Scientist: How does an antibody grip a patch where lysines and arginines lie among small polar groups, a tyrosine, a methionine and a histidine? It must pair with charges and replace bound water while covering the nonpolar parts. The target is an ArnR1-like winged helix-turn-helix domain-containing protein from unclassified Nitrososphaerota.

Its sequence is: MTKNRSRTEITIMMLESARAGATKTRMMYKASLSHGQLIRYMKYLQQNDLLTSEKGTQVYRPTEKGLRLLSVLNDLSKMVHNSKNYHMLEP

The starting antibody Fv is: VH: EVKLQESGGGLVQPGGSMKLSCVASGFTFSENLMSWVRQSPEKGLEWVAEIFSKADRSATHYAESVKGKFIISRDDSKSRLYLQMNSLRAEDTGIYYCVLFDADTGLLGYWGQGTSVTVSS VL: DIQLTQSPAFMAASPGEKVTITCSVSSSVEDLEIHWYQQKSETSPKPWIYGTSNLASGVPVRFSGSGSGTSYSLTISSMEAEDAATYYCQQRHGLKVTFGGGTKLEIK

Predicted structure:
Amino acid sequence: MTKNRSRTEITIMMLESARAGATKTRMMYKASLSHGQLIRYMKYLQQNDLLTSEKGTQVYRPTEKGLRLLSVLNDLSKMVHNSKNYHMLEP
Amino acid sequence: EVKLQESGGGLVQPGGSMKLSCVASGFTFSENLMSWVRQSPEKGLEWVAEIFSKADRSATHYAESVKGKFIISRDDSKSRLYLQMNSLRAEDTGIYYCVLFDADTGLLGYWGQGTSVTVSS
Amino acid sequence: DIQLTQSPAFMAASPGEKVTITCSVSSSVEDLEIHWYQQKSETSPKPWIYGTSNLASGVPVRFSGSGSGTSYSLTISSMEAEDAATYYCQQRHGLKVTFGGGTKLEIK
């Protein structure tokens, strides 16, 4: 288990897990979050308009802003490492 | 009010099979992660298996101690959770609880009264 | 795998006594949270404390939870007869769920 992941790494993992739609519990398992981390990151992502819920469902998806964030991080990774590995971008 | 009722327990010989059932009401069953937890005097409480909601394609996960022996499943149309138990051994003896996961707290949030499984020759 | 060790396995307390039950974790995991369940004789466990320190619905305020790293506790500020029960700690880290061995608390 990853112990000291960056906020950026966790954000990427959560948004990627939700790209096709995911419940909170699905994101928790796919991003290997504690329940407390899940609550904090759900709040953080929603407050920053990176993640939104589908009306009348328990399913979450990235917002347009969230998808742009993923795109920027992917492009930055290509410029620096010529790869798709994003974990080295966290300061 | 959430209600969970287990059934299907009893006495079984080592090597035998048994299928547990849990009838659920008071919540939208298909939208919820469900689990089985067992309890014995020797091992105390032991998480056994879980099955995700329909929205997460009912994905399953098992404790290492039962992997390959037990199969968790659900029938959302009947609001029923199942546990197929194969190759039973004495250490599988215990009370089996049907459990509704509480996503808001992270708790194993609602427990049935349990059904007793005894594996003995 | 994370293992939880509860201590003591058994204790008795007089009405009004402060009670502390400990849950020790086999390895330190950042942001690990401990849940607690109360189980009375011939009943199923009931949620009691979640996320280390939050009281479940209906739990008296004399209960509290605390801890970090490898040491967590459940505390009763003033023991009452209805608090006699077995208490279990529990954690989840990713896909792995484990329970402590339980602490049986009796009233003197």

Colleague: The structures are models, and every effect on binding is predicted from them, not measured. Numbering runs sequentially along each chain, without an antibody numbering scheme.

Scientist: Take heavy-chain F52V/D104G. Phe52 in CDR-H2 rests against target Thr25, Arg26 and Tyr29, while the backbone of Asp104 in CDR-H3 hydrogen-bonds to target His35. Could the pair boost binding?

Colleague: No, predicted binding falls sharply, and no reliable pose emerges. Valine may be too small to replace the ring, though glycine could also loosen CDR-H3.

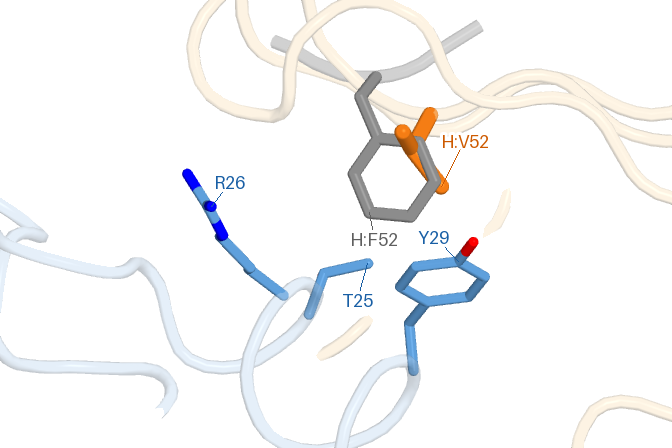
Heavy-chain F52V beside target Thr25, Arg26 and Tyr29, with the old side chain gray, the new one orange and target residues blue. Dashes in these pictures mark polar contacts in a single prediction; a bond that most other predictions lack is treated as absent in the text.

Scientist: Does heavy-chain F52L with light-chain H93F leave binding intact? That replaces the same ring, plus a CDR-L3 histidine without a steady contact.

Colleague: No, it impairs predicted binding. Light-chain Phe93 meets target Ser32, Leu33 and Ser34, but heavy-chain Leu52 keeps only target Arg26. The new packing apparently cannot repay the losses.

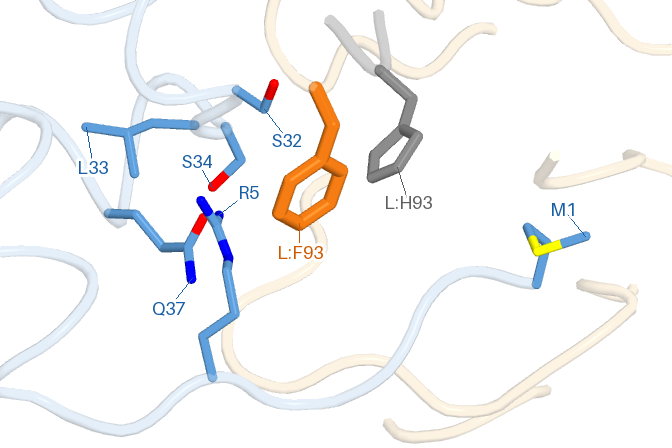
Light-chain H93F near target Ser32, Leu33 and Ser34.

Scientist: In CDR-L3, Gly94 grazes target Tyr29 and Leu95 leans on it. How would you describe the impact of light-chain G94S/L95I?

Colleague: Negligible, the models suggest. Ile95 preserves that nonpolar contact, and Ser94 only brushes target Tyr29 and Ser32. The starting design remains the running best.

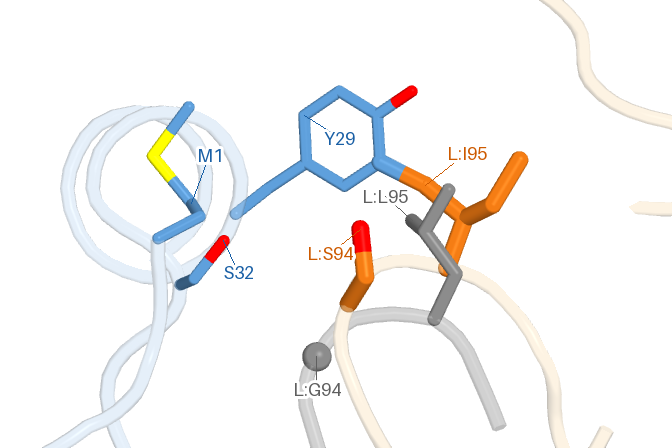
Light-chain G94S/L95I with target Tyr29 and Ser32.

Scientist: Will heavy-chain T105V with light-chain S28D make the binder engage more strongly in the models? Thr105 in CDR-H3 skims target His35, and Ser28 in CDR-L1 has no regular partner.

Colleague: Yes, more strongly by prediction, and this becomes the running best. Val105 still skims the histidine, while Asp28 just reaches target Thr2 and Lys3. Attraction to the lysine may help, but the mutations aren't separated.

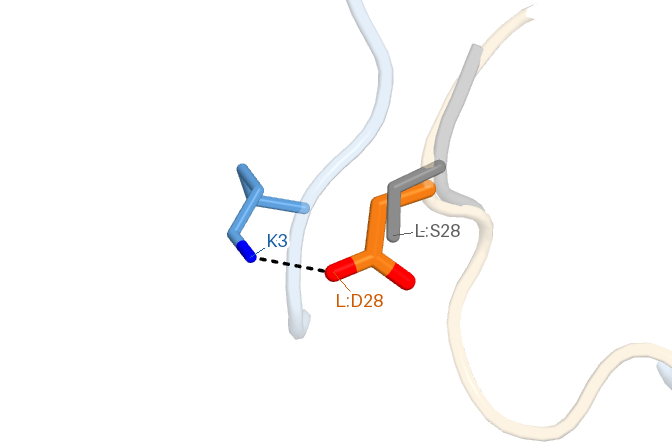
Light-chain S28D near target Lys3, with the old binder laid onto the new pose.

Scientist: Could light-chain E33N/G94T raise predicted affinity? Glu33 in CDR-L1 lies against target Ser34 and His35 and bonds to the backbone of His35 and Gly36. Light-chain Gly94 grazes target Tyr29 and Ser32.

Colleague: No, a large drop is predicted. Asn33 loses steady contact, Thr94 only brushes target Ser32, and heavy-chain Ala103 and Asp104 lose their backbone bonds to target His35. Asparagine may fall short, or threonine may distort a turn suited to glycine.

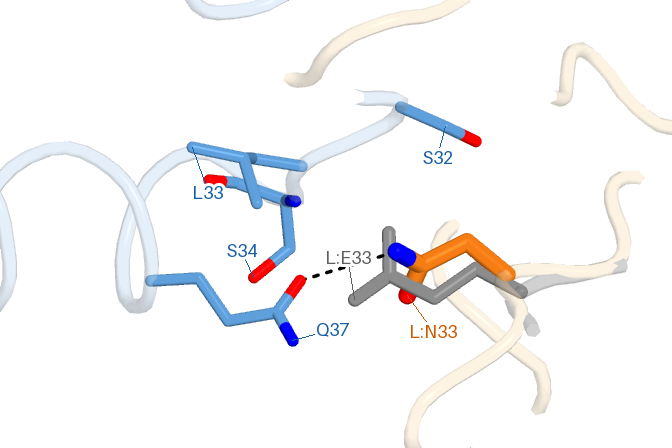
Light-chain E33N near target Ser34 and Gln37, with the old binder laid onto the new pose.

Scientist: Does heavy-chain S53A/V105T preserve binding? Ser53 in CDR-H2 lightly touches target Thr23, as Val105 does target His35.

Colleague: Yes, predicted binding is essentially untouched, and the running best stands. Ala53 grazes target Gln58, which heavy-chain Glu31 now engages, and Thr105 skims the histidine. This hints that Val105 contributes little, unless the new contacts mask its loss.

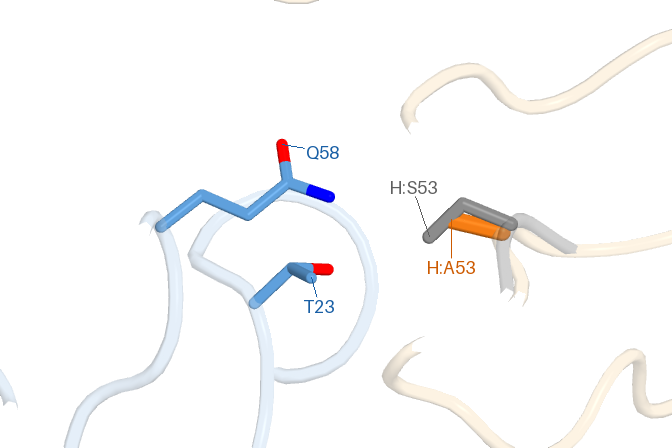
Heavy-chain S53A with target Thr23 and Gln58.

Scientist: Heavy-chain Asp56 in CDR-H2 hydrogen-bonds to target Thr23 and sits against Arg26, while light-chain Leu95 covers target Tyr29. What is the impact of D56G/L95G?

Colleague: Strongly negative, by prediction, with no trustworthy pose. Glycine removes both side chains and adds flexibility, so either loss could be responsible.

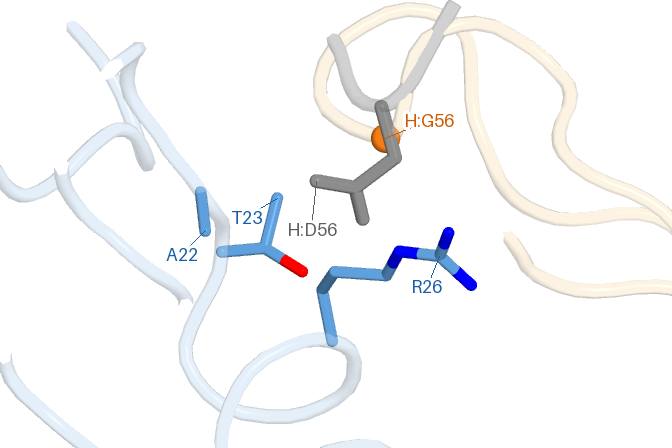
Heavy-chain D56G laid onto the earlier design's pose, beside target Ala22, Thr23 and Arg26.

Scientist: Will light-chain D28S/E30D tighten the modelled grip? In CDR-L1, Asp28 brushes target Thr2 and Lys3, and Glu30 contacts target Asn4 and bonds to the Arg5 backbone.

Colleague: No, the expected grip is far weaker. The complex is too uncertain for contacts to explain why, or to show which mutation matters.

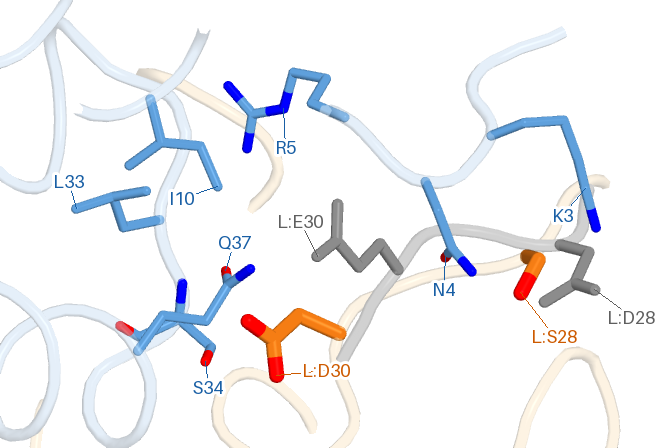
Light-chain D28S/E30D laid onto the earlier design's pose, near target Lys3, Asn4 and Arg5.

Scientist: Could heavy-chain F52L/V105L boost binding? Phe52 still spans target Thr25, Arg26 and Tyr29, and Val105 skims target His35.

Colleague: No, computed binding falls steeply, without a dependable pose. Leucine again accompanies a loss at position 52, suggesting that the flat ring matters, though Leu105 may add to the damage.

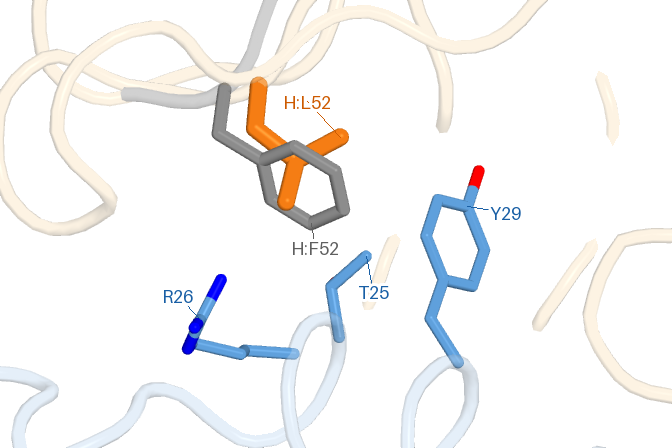
Heavy-chain F52L with target Thr25, Arg26 and Tyr29.

Scientist: Heavy-chain Leu33 in CDR-H1 and light-chain Leu95 both press on target Tyr29. Does L33Y/L95V leave binding intact?

Colleague: No, it severely impairs predicted binding, and the binder's placement becomes uncertain. Tyrosine might crowd the target's ring, while valine might leave a gap.

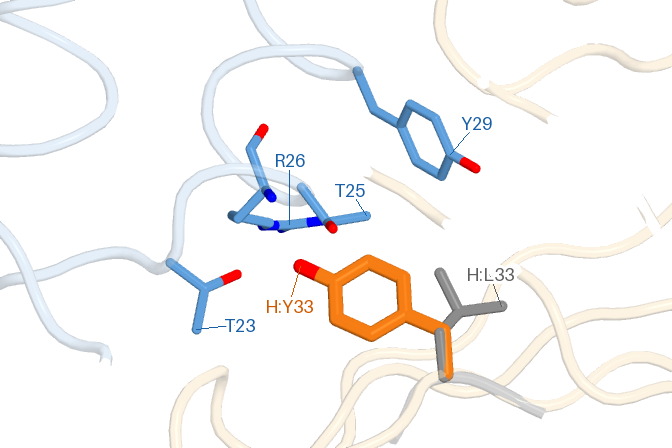
Heavy-chain L33Y laid onto the earlier design's pose, near target Thr25, Arg26 and Tyr29.

Scientist: How would you describe heavy-chain A59W with light-chain E30Q? Ala59 in CDR-H2 grazes target Arg26, and Glu30 holds target Asn4 and the Arg5 backbone.

Colleague: Negative, according to the models. Trp59 reaches target Lys30 and Gln30 keeps target Asn4, but the Arg5 bond disappears, as does the bond from heavy-chain His61 to target Arg26. Those polar losses may outweigh the added packing.

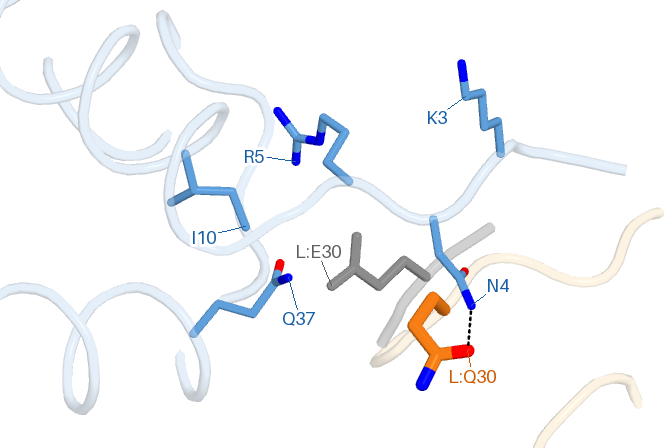
Light-chain E30Q with target Asn4, Arg5 and Gln37.

Scientist: Will heavy-chain A103S/G106A strengthen engagement? In CDR-H3, Ala103 bonds through its backbone to target His35, which Gly106 hardly reaches.

Colleague: Yes, stronger binding is predicted, making this the running best. Ala106 nestles against target His35, while Ser103 makes only glancing contacts. Heavy-chain Asp104 gains a salt bridge to target Lys24, although light-chain Glu33 loses its bonds to the target backbone. The added methyl may fill a gap, but serine could also reposition the loop.

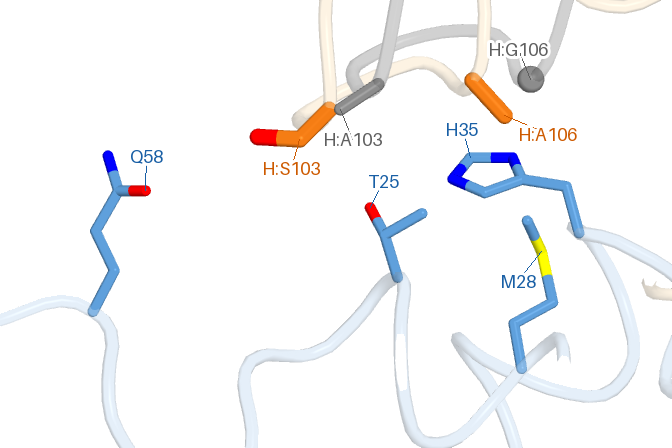
Heavy-chain A103S/G106A with target Thr25, Met28, His35 and Gln58.

Scientist: Could heavy-chain R57G/A106G raise computed affinity? Arg57 in CDR-H2 brushes target Ala20, and Ala106 has that histidine contact.

Colleague: No, predicted affinity declines. Gly57 has no steady partner, Gly106 scarcely meets target His35, and the bridge to target Lys24 goes. That fits a useful methyl at 106, though losing the arginine may count too.

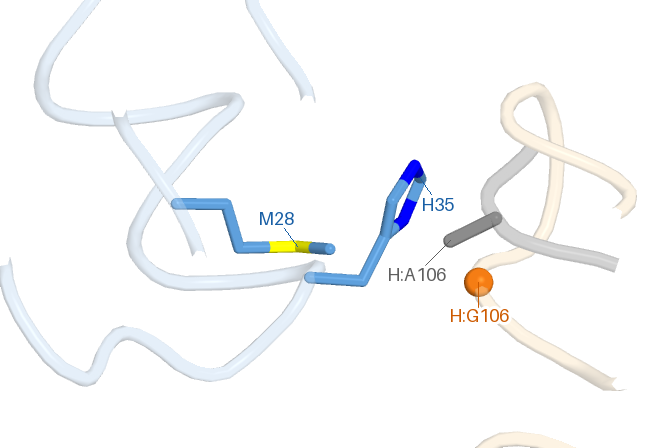
Heavy-chain A106G with target Met28 and His35.

Scientist: Does binding survive heavy-chain S53N with light-chain L32Y? Ser53 grazes target Thr23, and Leu32 in CDR-L1 grazes target Ser34.

Colleague: Not fully, as modelled binding weakens. Asn53 brushes target Thr23 and Gln58, and Tyr32 finds no lasting contact. Light-chain Glu30 shifts from target Ser34 and Gln37 to Asn4 and Arg5, and the target Lys24 bridge is lost, so the harm may be indirect.

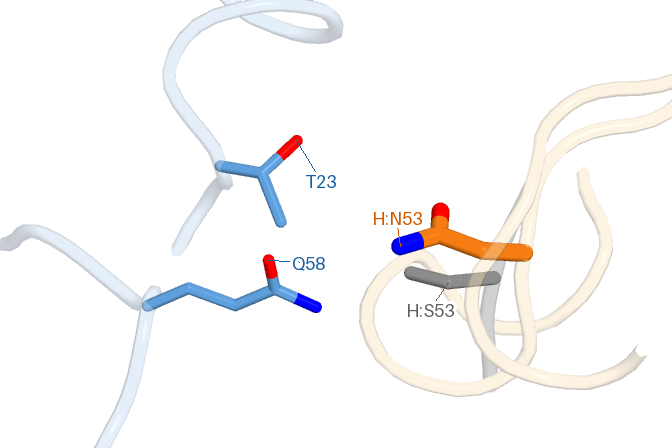
Heavy-chain S53N with target Thr23 and Gln58.

Scientist: What is the impact of heavy-chain A106S with light-chain D31N? Ala106 rests on target His35. Asp31 in CDR-L1 contacts target Ser34, Gly36 and Gln37 and forms a salt bridge with Arg40.

Colleague: Negligible in the prediction, so neither is kept. Asn31 retains only target Gln37, but Ser106 touches target Met28 and hydrogen-bonds to His35. Gains and losses may cancel.

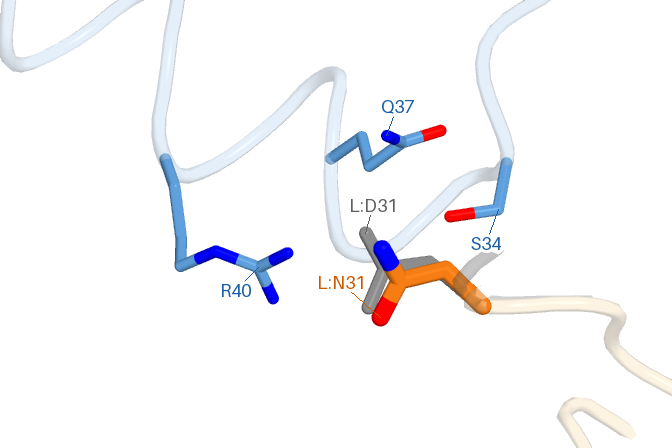
Light-chain D31N near target Ser34, Gln37 and Arg40, with the old binder laid onto the new pose.

Scientist: Is heavy-chain F52K with light-chain H93Y predicted to make the binder engage more strongly? Phe52 covers target Thr25, Arg26 and Tyr29. His93 now bonds to the target Ser32 backbone and lies along Leu33 and Ser34.

Colleague: No, far less strongly by prediction, with no credible pose. Lysine would trade a ring for positive charge beside target Arg26, a plausible penalty, although the tyrosine's share is unknown.

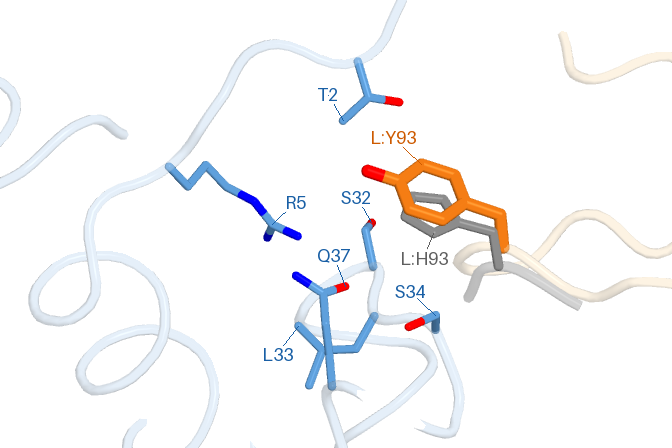
Light-chain H93Y laid onto the earlier design's pose, near target Ser32, Leu33 and Ser34.

Scientist: Could light-chain E30D/R92H boost binding? Glu30 now bonds to target Ser34 and Gln37 and pairs with Arg40. Arg92 in CDR-L3 leans on target Met28.

Colleague: Yes, predicted binding improves, and both are kept. His92 meets target Met28 and His35. Asp30 keeps its backbone bond to target Ser34 and its packing against Gln37, without the salt bridge. Heavy-chain Ala106 also reaches target Met28, and light-chain Leu95 target Thr25. Closer packing may explain the gain. Since E30D also appears in a large loss, its context seems to matter.

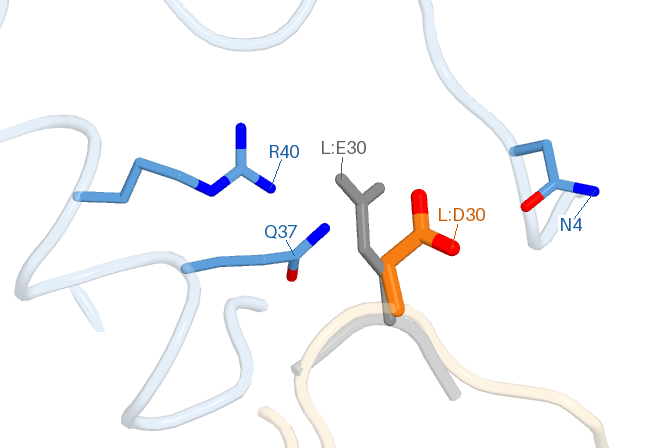
Light-chain E30D with target Asn4, Gln37 and Arg40.

Scientist: Which design is best overall?

Colleague: That one, with a confidently modelled interface and far better predicted binding than the start. It carries heavy-chain A103S/T105V/G106A and light-chain S28D/E30D/R92H.

Its sequence is: VH: EVKLQESGGGLVQPGGSMKLSCVASGFTFSENLMSWVRQSPEKGLEWVAEIFSKADRSATHYAESVKGKFIISRDDSKSRLYLQMNSLRAEDTGIYYCVLFDSDVALLGYWGQGTSVTVSS VL: DIQLTQSPAFMAASPGEKVTITCSVSSDVDDLEIHWYQQKSETSPKPWIYGTSNLASGVPVRFSGSGSGTSYSLTISSMEAEDAATYYCQQHHGLKVTFGGGTKLEIK

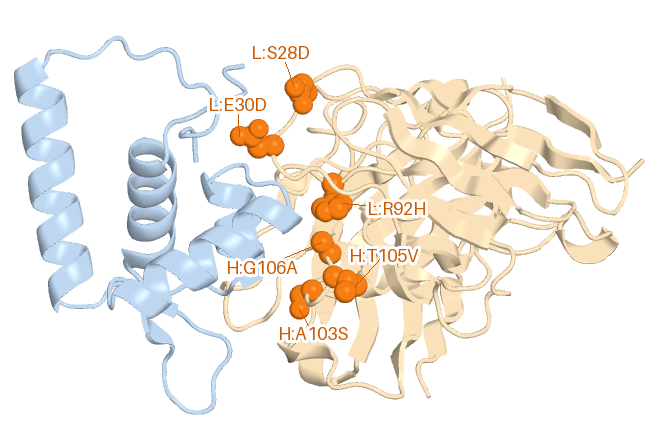
The whole final complex, with the target pale blue, the binder pale orange and side chains that differ from the start as orange spheres.

Scientist: So what does this target want from a binder?

Colleague: The predictions favor nonpolar cover over target Thr25 and Tyr29, from an aromatic ring at heavy-chain 52 and a leucine-sized side chain at light-chain 95. Alongside, heavy-chain Asp56 and His61 supply hydrogen bonds. Around target Met28 and His35, they favor a small side chain at heavy-chain 106, histidine at light-chain 92 and glutamate at light-chain 33. Light-chain His93 and Gly94 bond to the target backbone.

Acidic groups suit the basic edges, with heavy-chain Asp104 at target Lys24, light-chain Asp31 at target Arg40 and perhaps light-chain Asp28 near target Lys3, though individual salt bridges appear replaceable.

Because the mutations come in pairs, these assignments are inferences. The predictions argue against replacing heavy-chain Phe52, cutting contacting side chains back to glycine, resizing the leucines around target Tyr29, or adding bulky rings at the expense of existing polar contacts.